Researcher: The target is LsrG, a bacterial protein that modifies the signalling molecule autoinducer-2, and the binder is a nanobody.

Target: MYVVLVKFRARTEFAERFRALVYEQAANSLGREAACRRFDVAFDPNNGAAYLLYEVYDDRAAFDAHLQTEHFKVFDAAVRDGIESKEVSCWELADGNPR

Starting nanobody: DVQLVESGGGLVQAGGSLRLSCAASGFTFSDNAMYWGRQAPGKGREWVSGIDANGDGAAYASSVKGRFTISRDNAKNTLYLQMNNLKPEDTALYYCVKRRVILDPGLGLIGVFDYWGQGTQVTVSS

The two are predicted to dock like this:
Amino acid sequence: MYVVLVKFRARTEFAERFRALVYEQAANSLGREAACRRFDVAFDPNNGAAYLLYEVYDDRAAFDAHLQTEHFKVFDAAVRDGIESKEVSCWELADGNPR
Amino acid sequence: DVQLVESGGGLVQAGGSLRLSCAASGFTFSDNAMYWGRQAPGKGREWVSGIDANGDGAAYASSVKGRFTISRDNAKNTLYLQMNNLKPEDTALYYCVKRRVILDPGLGLIGVFDYWGQGTQVTVSS
Repeated sequence: MYVVLVKFRARTEFAERFRALVYEQAANSLGREAACRRFDVAFDPNNGAAYLLYEVYDDRAAFDAHLQTEHFKVFDAAVRDGIESKEVSCWELADGNPR
Repeated sequence: DVQLVESGGGLVQAGGSLRLSCAASGFTFSDNAMYWGRQAPGKGREWVSGIDANGDGAAYASSVKGRFTISRDNAKNTLYLQMNNLKPEDTALYYCVKRRVILDPGLGLIGVFDYWGQGTQVTVSS
């Protein structure tokens, strides 16, 4: 399985809207993409503008397909001007680890 | 009310083929990814295959890849599983499955769970 970690830092004035948008994106990926196995949204309790997304897909091709979905493109466009930074790292899930 | 009604199961000899159907109602079928699961006697439930809401992407368990094909007809609200080259280990109760994601505007993502149909029995004899 293919793991994607995304770290966002939203602008302070955008943080509440970013929260709504990122939860909507998580729900769309979980509900529309058969190969999206997990999509967790975490936040930093000491910085309400900082978010961590833990995403699990069947494989890299499934993640590449995720990036082409309309719901992702809408999300990406909606947050672009409201974020200060976005970091993406990609990992392979070790065998025997279903999380 | 979500309803998932499977059909097309039966008894088949090893090497044979079956096509399962699932009639879906009570939700917007074309907005939802759909899945097949199965439960063999004395075993836990197992995910078999899934297909994207629009039908463009499909995924398979390694045990069925290359033998089973998932498909959907969004105009008919119907999910299919074409099962070829069936083996005795494919013997199971096969379920149509829909994921439900609950989003609360104030609380965020508050629930993810699955609806399972009643199932259709597939028995593969040697």

Where is the site?

Modeller: It spans the target's helical stretch from R19 to R32, the following loop and neighbouring strands. Numbering runs sequentially along each chain, without an antibody scheme. All structures and binding outcomes here are computed predictions, not measurements.

Researcher: Each variant is compared with the parent sequence, the best design so far. Binder N54, in CDR2, has no steady target contact. Does N54→D improve binding?

Modeller: No, predicted binding is on a par. Aspartate finds no steady partner either, so the added charge probably matters little.

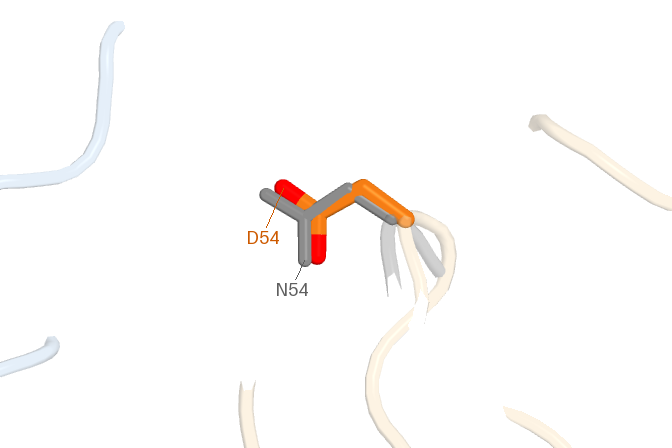
N54→D, with no target residue near enough to draw; close-ups show old side chains gray, new ones orange and target residues blue. The close-ups each come from a single predicted structure, whose polar contacts are dashed; a bond that most other predictions lack is treated as absent in the text.

Researcher: In CDR1, A33 hydrogen-bonds backbone to backbone with target G31 and rests against R32 and A34. Is binding better with A33→Q?

Modeller: No, it is predicted to be far worse, with no reliable bound arrangement. Glutamine may be too large where the backbones meet.

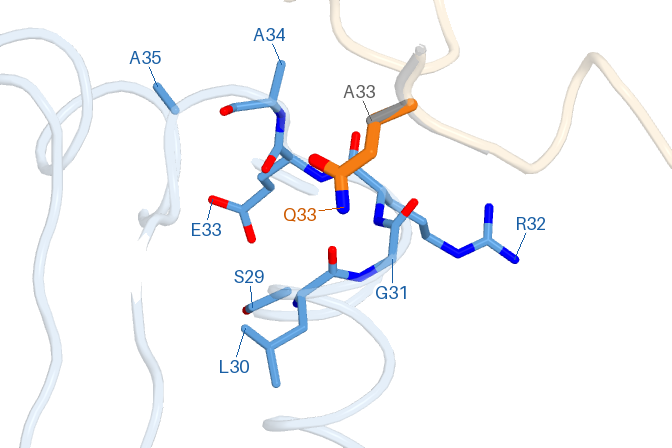
A33→Q laid onto the parent's pose, beside target G31, R32 and A34.

Researcher: G50 in CDR2 grazes target A34. In CDR3, G108 grazes target Y23, while L109 lies against Y23, A26 and A27. Does G50→I + G108→M + L109→E make the nanobody stick better?

Modeller: No, modelled binding becomes far worse, and the placement is uncertain. A charge on that nonpolar patch could be costly, as could enlarging either glycine.

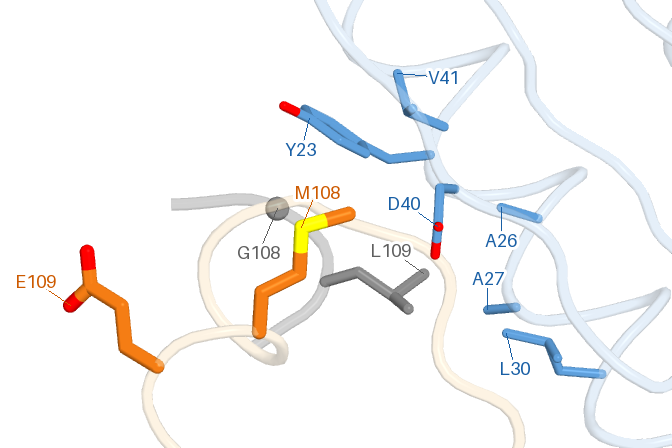
L109→E and G108→M overlaid on the parent's pose near target Y23, A26 and A27.

Researcher: In CDR2, D52 hydrogen-bonds to target A34's backbone and A59 brushes target D58. V101, in CDR3, contacts target A27 and L30. Does D52→L + A59→Y + V101→M reduce binding?

Modeller: Yes, the predicted reduction is large, and no convincing complex emerges. Leucine's side chain cannot make aspartate's hydrogen bond, though any of the three could be responsible.

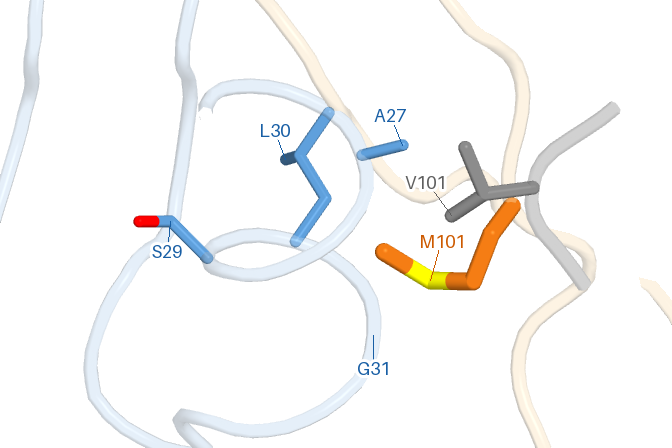
V101→M superimposed on the parent's pose near target A27 and L30.

Researcher: G50 skims target A34, and L109 covers target Y23, A26 and A27. How does G50→D + L109→R affect the favourability of binding?

Modeller: It goes down in the prediction, without a dependable pose. Both replacements put charges near nonpolar groups, which may not repay the cost of shedding water.

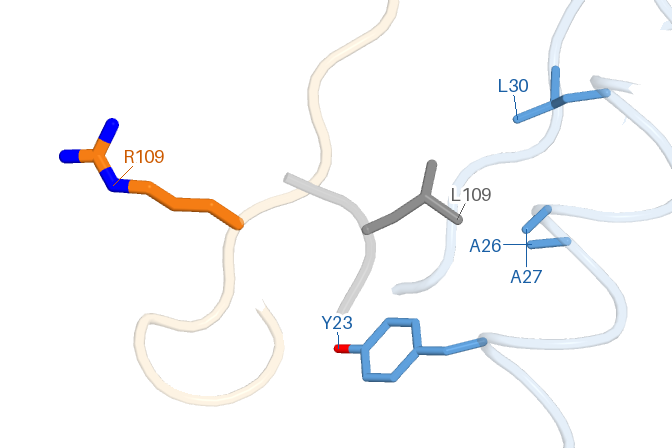
L109→R laid onto the parent's pose by target Y23, A26 and A27.

Researcher: Does A33→G, at the alanine meeting target G31, R32 and A34, improve affinity?

Modeller: No, predicted affinity drops sharply, and the docking is unresolved. Glycine removes the methyl group and loosens the backbone. With glutamine also losing, alanine seems the size that fits.

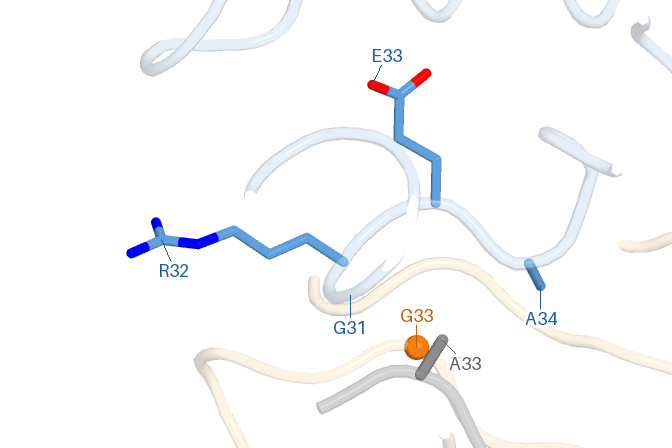
A33→G beside target G31, R32 and A34.

Researcher: P105, in CDR3, has no lasting target contact. Does P105→L improve on the parent sequence?

Modeller: Yes, predicted binding improves, and this becomes the parent sequence. L105 settles against target A20 and Y23 and makes a backbone hydrogen bond to R19, while binder I110 gains contact with Y23. Leucine probably supplies nonpolar reach and frees the backbone from proline's ring.

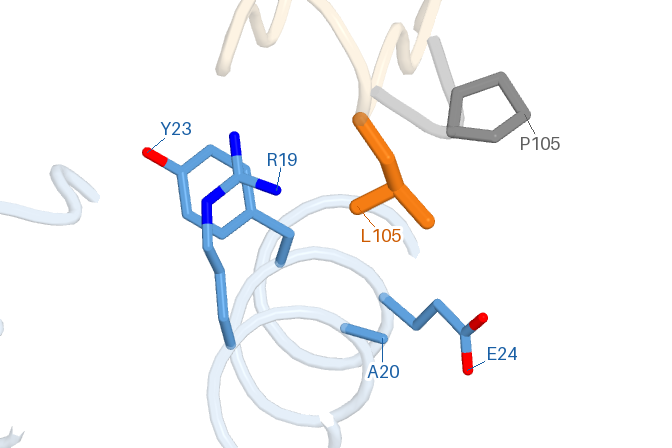
P105→L with target R19, A20, Y23 and E24.

Researcher: D52 bonds to target A34's backbone, and L109 now only brushes target Y23. Is binding better with D52→E + L109→Y?

Modeller: No, the prediction is worse. Y109 still only brushes Y23. E52 leans on target E33 and A34 without the hydrogen bond, and binder A59 reaches target A35, but binder A33 loses its backbone bond and packing. The longer glutamate may displace this edge of the interface.

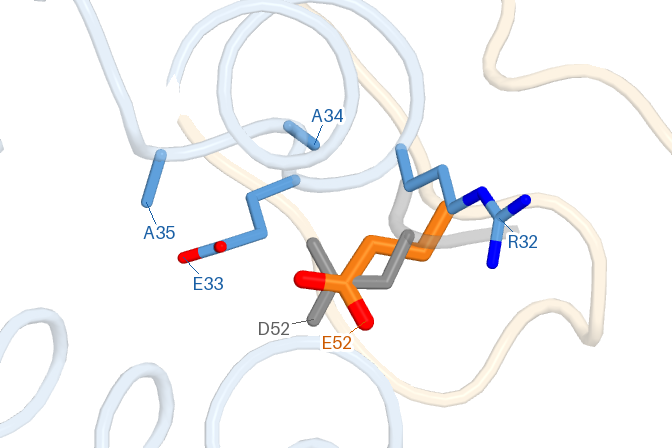
D52→E beside target R32, E33, A34 and A35.

Researcher: I51 in CDR2 grazes target A34. In CDR3, R99 lightly touches target L30 and C36, and L103 rests on target Y23 and E24. Does I51→M + R99→V + L103→A help it stick?

Modeller: No, expected binding is far worse, with no trustworthy placement. Shortening R99 and L103 plausibly removes reach and packing, but the effects cannot be separated.

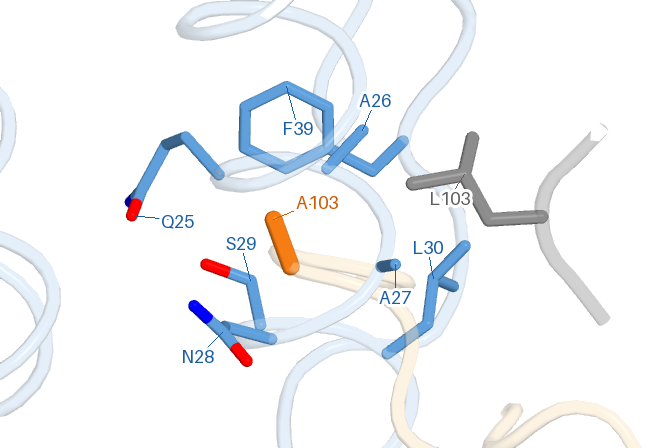
L103→A overlaid on the parent's pose near target A26, A27 and L30.

Researcher: D31, in CDR1, packs and forms a salt bridge with target R32. L103 contacts target Y23 and E24, and G108 skims target R19 and Y23. Does D31→E + L103→F + G108→N reduce binding?

Modeller: Yes, heavily in the model, which finds no clear pose. Glutamate keeps the charge, so crowding near Y23 by the other two is one possible explanation.

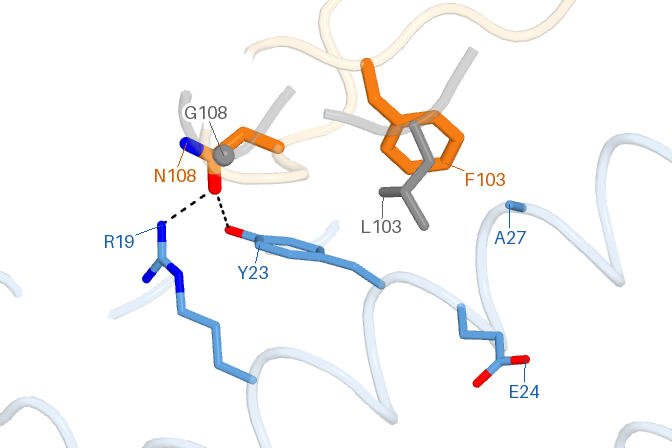
L103→F and G108→N near target R19, Y23, E24 and A27.

Researcher: Within CDR3, V101 sits on target A27 and L30, G106 grazes target R19, and I110 contacts target Y23. What does V101→I + G106→R + I110→L do to the favourability of binding?

Modeller: It is predicted to go up, and all three enter the parent sequence. I101 keeps valine's partners, R106 forms a salt bridge with target E16, and L110 has no steady contact. Binder R99 gains packing and a hydrogen bond to target L30's backbone, and L109 meets target A26, while L105 loses its R19 bond and Y23 contact. The charge pair and fuller packing may both help, but neither is isolated.

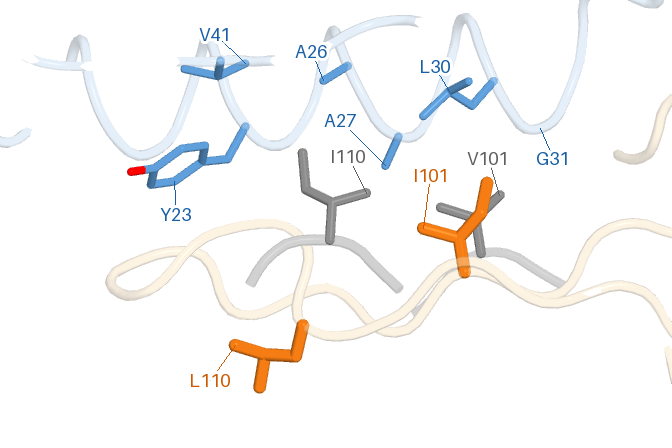
V101→I and I110→L with target Y23, A27 and L30.

Researcher: D31 now just brushes target G31 and R32, while Y35 in CDR1 lies against target A34. Does D31→E + Y35→H improve affinity?

Modeller: No, computed affinity is about steady, so the parent sequence stays. E31 touches just as lightly, and H35 still covers A34, suggesting that another flat ring can serve.

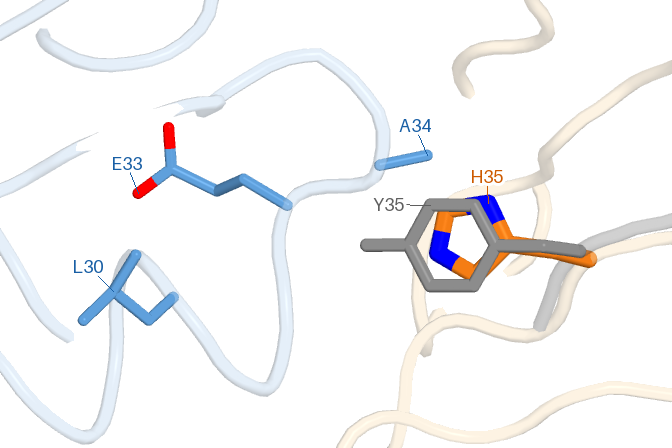
Y35→H near target L30, E33 and A34.

Researcher: Y35 rests on target A34, G50 grazes it, and G108 grazes target Y23. Does Y35→I + G50→W + G108→I improve binding?

Modeller: No, predicted binding declines steeply, and no pose is secure. Losing the ring or adding bulk at either glycine could spoil the fit.

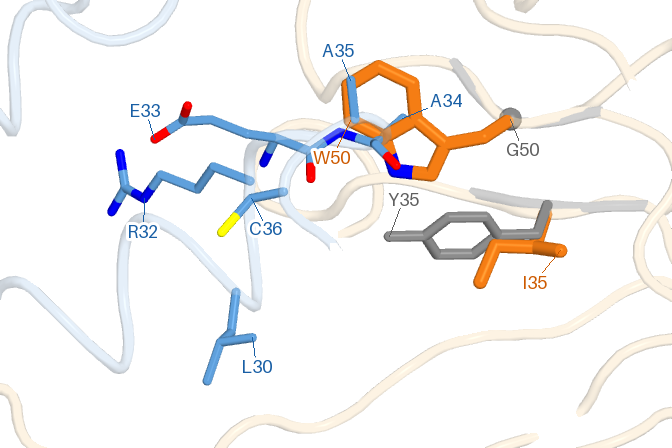
G50→W and Y35→I superimposed on the parent's pose around target A34.

Researcher: D52 hydrogen-bonds to the target backbone at A34. R99 does so at L30 and C36, also packing against L30. Is binding better with D52→G + R99→T?

Modeller: No, it is modelled as far worse, with no settled arrangement. Glycine has no side chain and threonine lacks arginine's reach, so those bonds are probably lost.

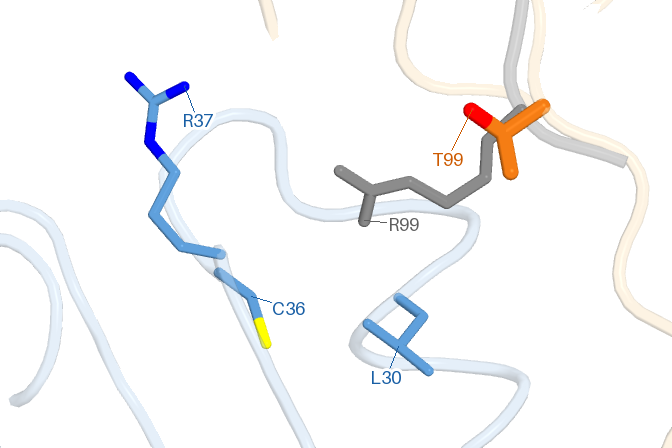
R99→T laid onto the parent's pose by target L30, C36 and R37.

Researcher: Y35 covers target A34, with G50 just touching it. Does Y35→K + G50→V make it stick better?

Modeller: No, predicted binding gets far worse. V50 contacts A34, but K35 has no steady partner, and binder framework residue W47 loses its packing against target R37. The new contact seemingly cannot offset those losses.

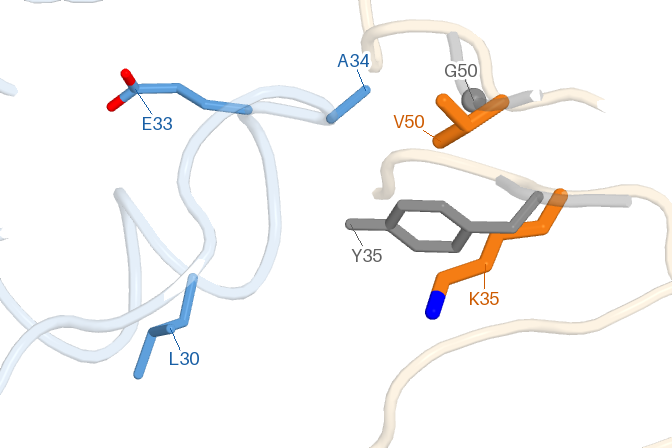
Y35→K and G50→V near target L30, E33 and A34.

Researcher: G50 skims target A34, and L107 in CDR3 skims target Y23. Does G50→P + L107→F reduce binding?

Modeller: Yes, the predicted loss is large. F107 remains marginal, P50 presses on A34, and binder W47 again loses target R37. That recurrence suggests a side chain at 50 shifts the framework away.

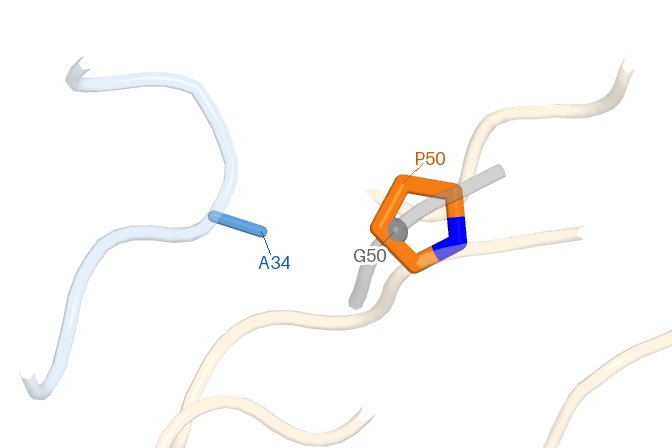
G50→P beside target A34.

Researcher: In CDR3, R100 has no steady target contact, and G108 grazes target Y23. Does R100→M + G108→P make binding more favourable?

Modeller: Yes, computed favourability goes up, and both are kept. M100 has no steady contact, while P108 nestles against target Y23 and F43. Binder L105 regains its R19 bond, and L105 and L110 contact Y23. Binder L103 loses target A27, and L109 loses A26 and A27. Proline's compact ring may suit the aromatic pair and stiffen the loop where methionine, asparagine and isoleucine might not, though none is tested alone.

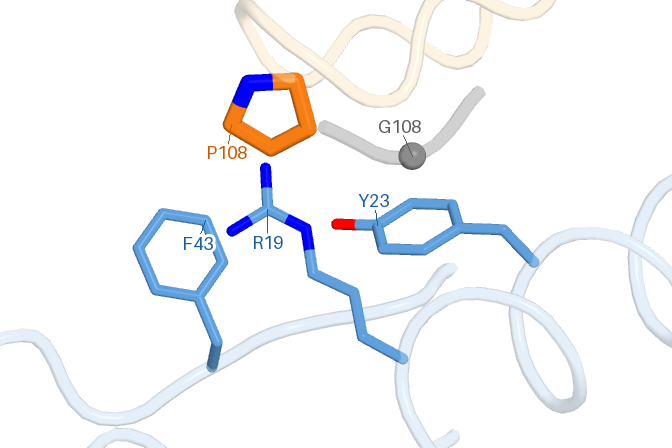
G108→P, with the old binder laid onto the new pose, near target R19, Y23 and F43.

Researcher: Which design is best overall?

Modeller: The one carrying R100→M + V101→I + P105→L + G106→R + G108→P + I110→L. Its predicted binding is far better than the starting design's, with a confidently modelled interface.

Final nanobody: DVQLVESGGGLVQAGGSLRLSCAASGFTFSDNAMYWGRQAPGKGREWVSGIDANGDGAAYASSVKGRFTISRDNAKNTLYLQMNNLKPEDTALYYCVKRMIILDLRLPLLGVFDYWGQGTQVTVSS

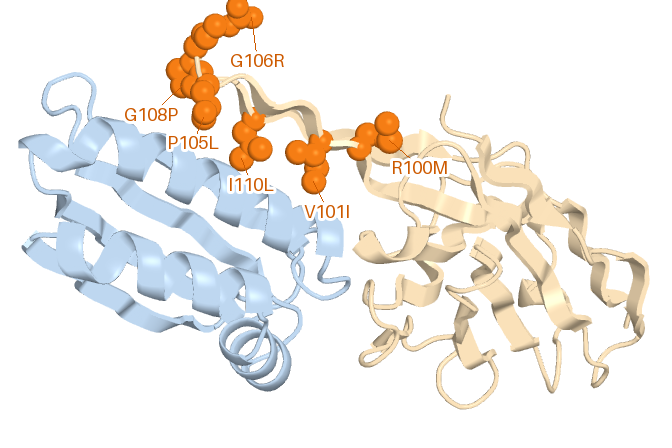
The whole final complex, target pale blue and binder pale orange, with side chains that differ from the start as orange spheres.

Researcher: What does this target want from a binder?

Modeller: The predictions favor nonpolar CDR3 side chains along the target helix: binder L103, L105, P108 and L110 around target Y23, and I101 on target A27 and L30. Near the target loop, they favor the original fit: alanine at binder 33, a flat ring at 35, glycine at 50, and D52 and R99 bonding to the target backbone. Binder D31 and A53 engage target R32, and W47 rests on target R37.

They disfavor glutamine or glycine at binder 33. On weaker evidence from combined replacements, they also argue against a side chain at 50, replacing D52, shortening R99, changing L103 to alanine or phenylalanine, or putting a charge at 109.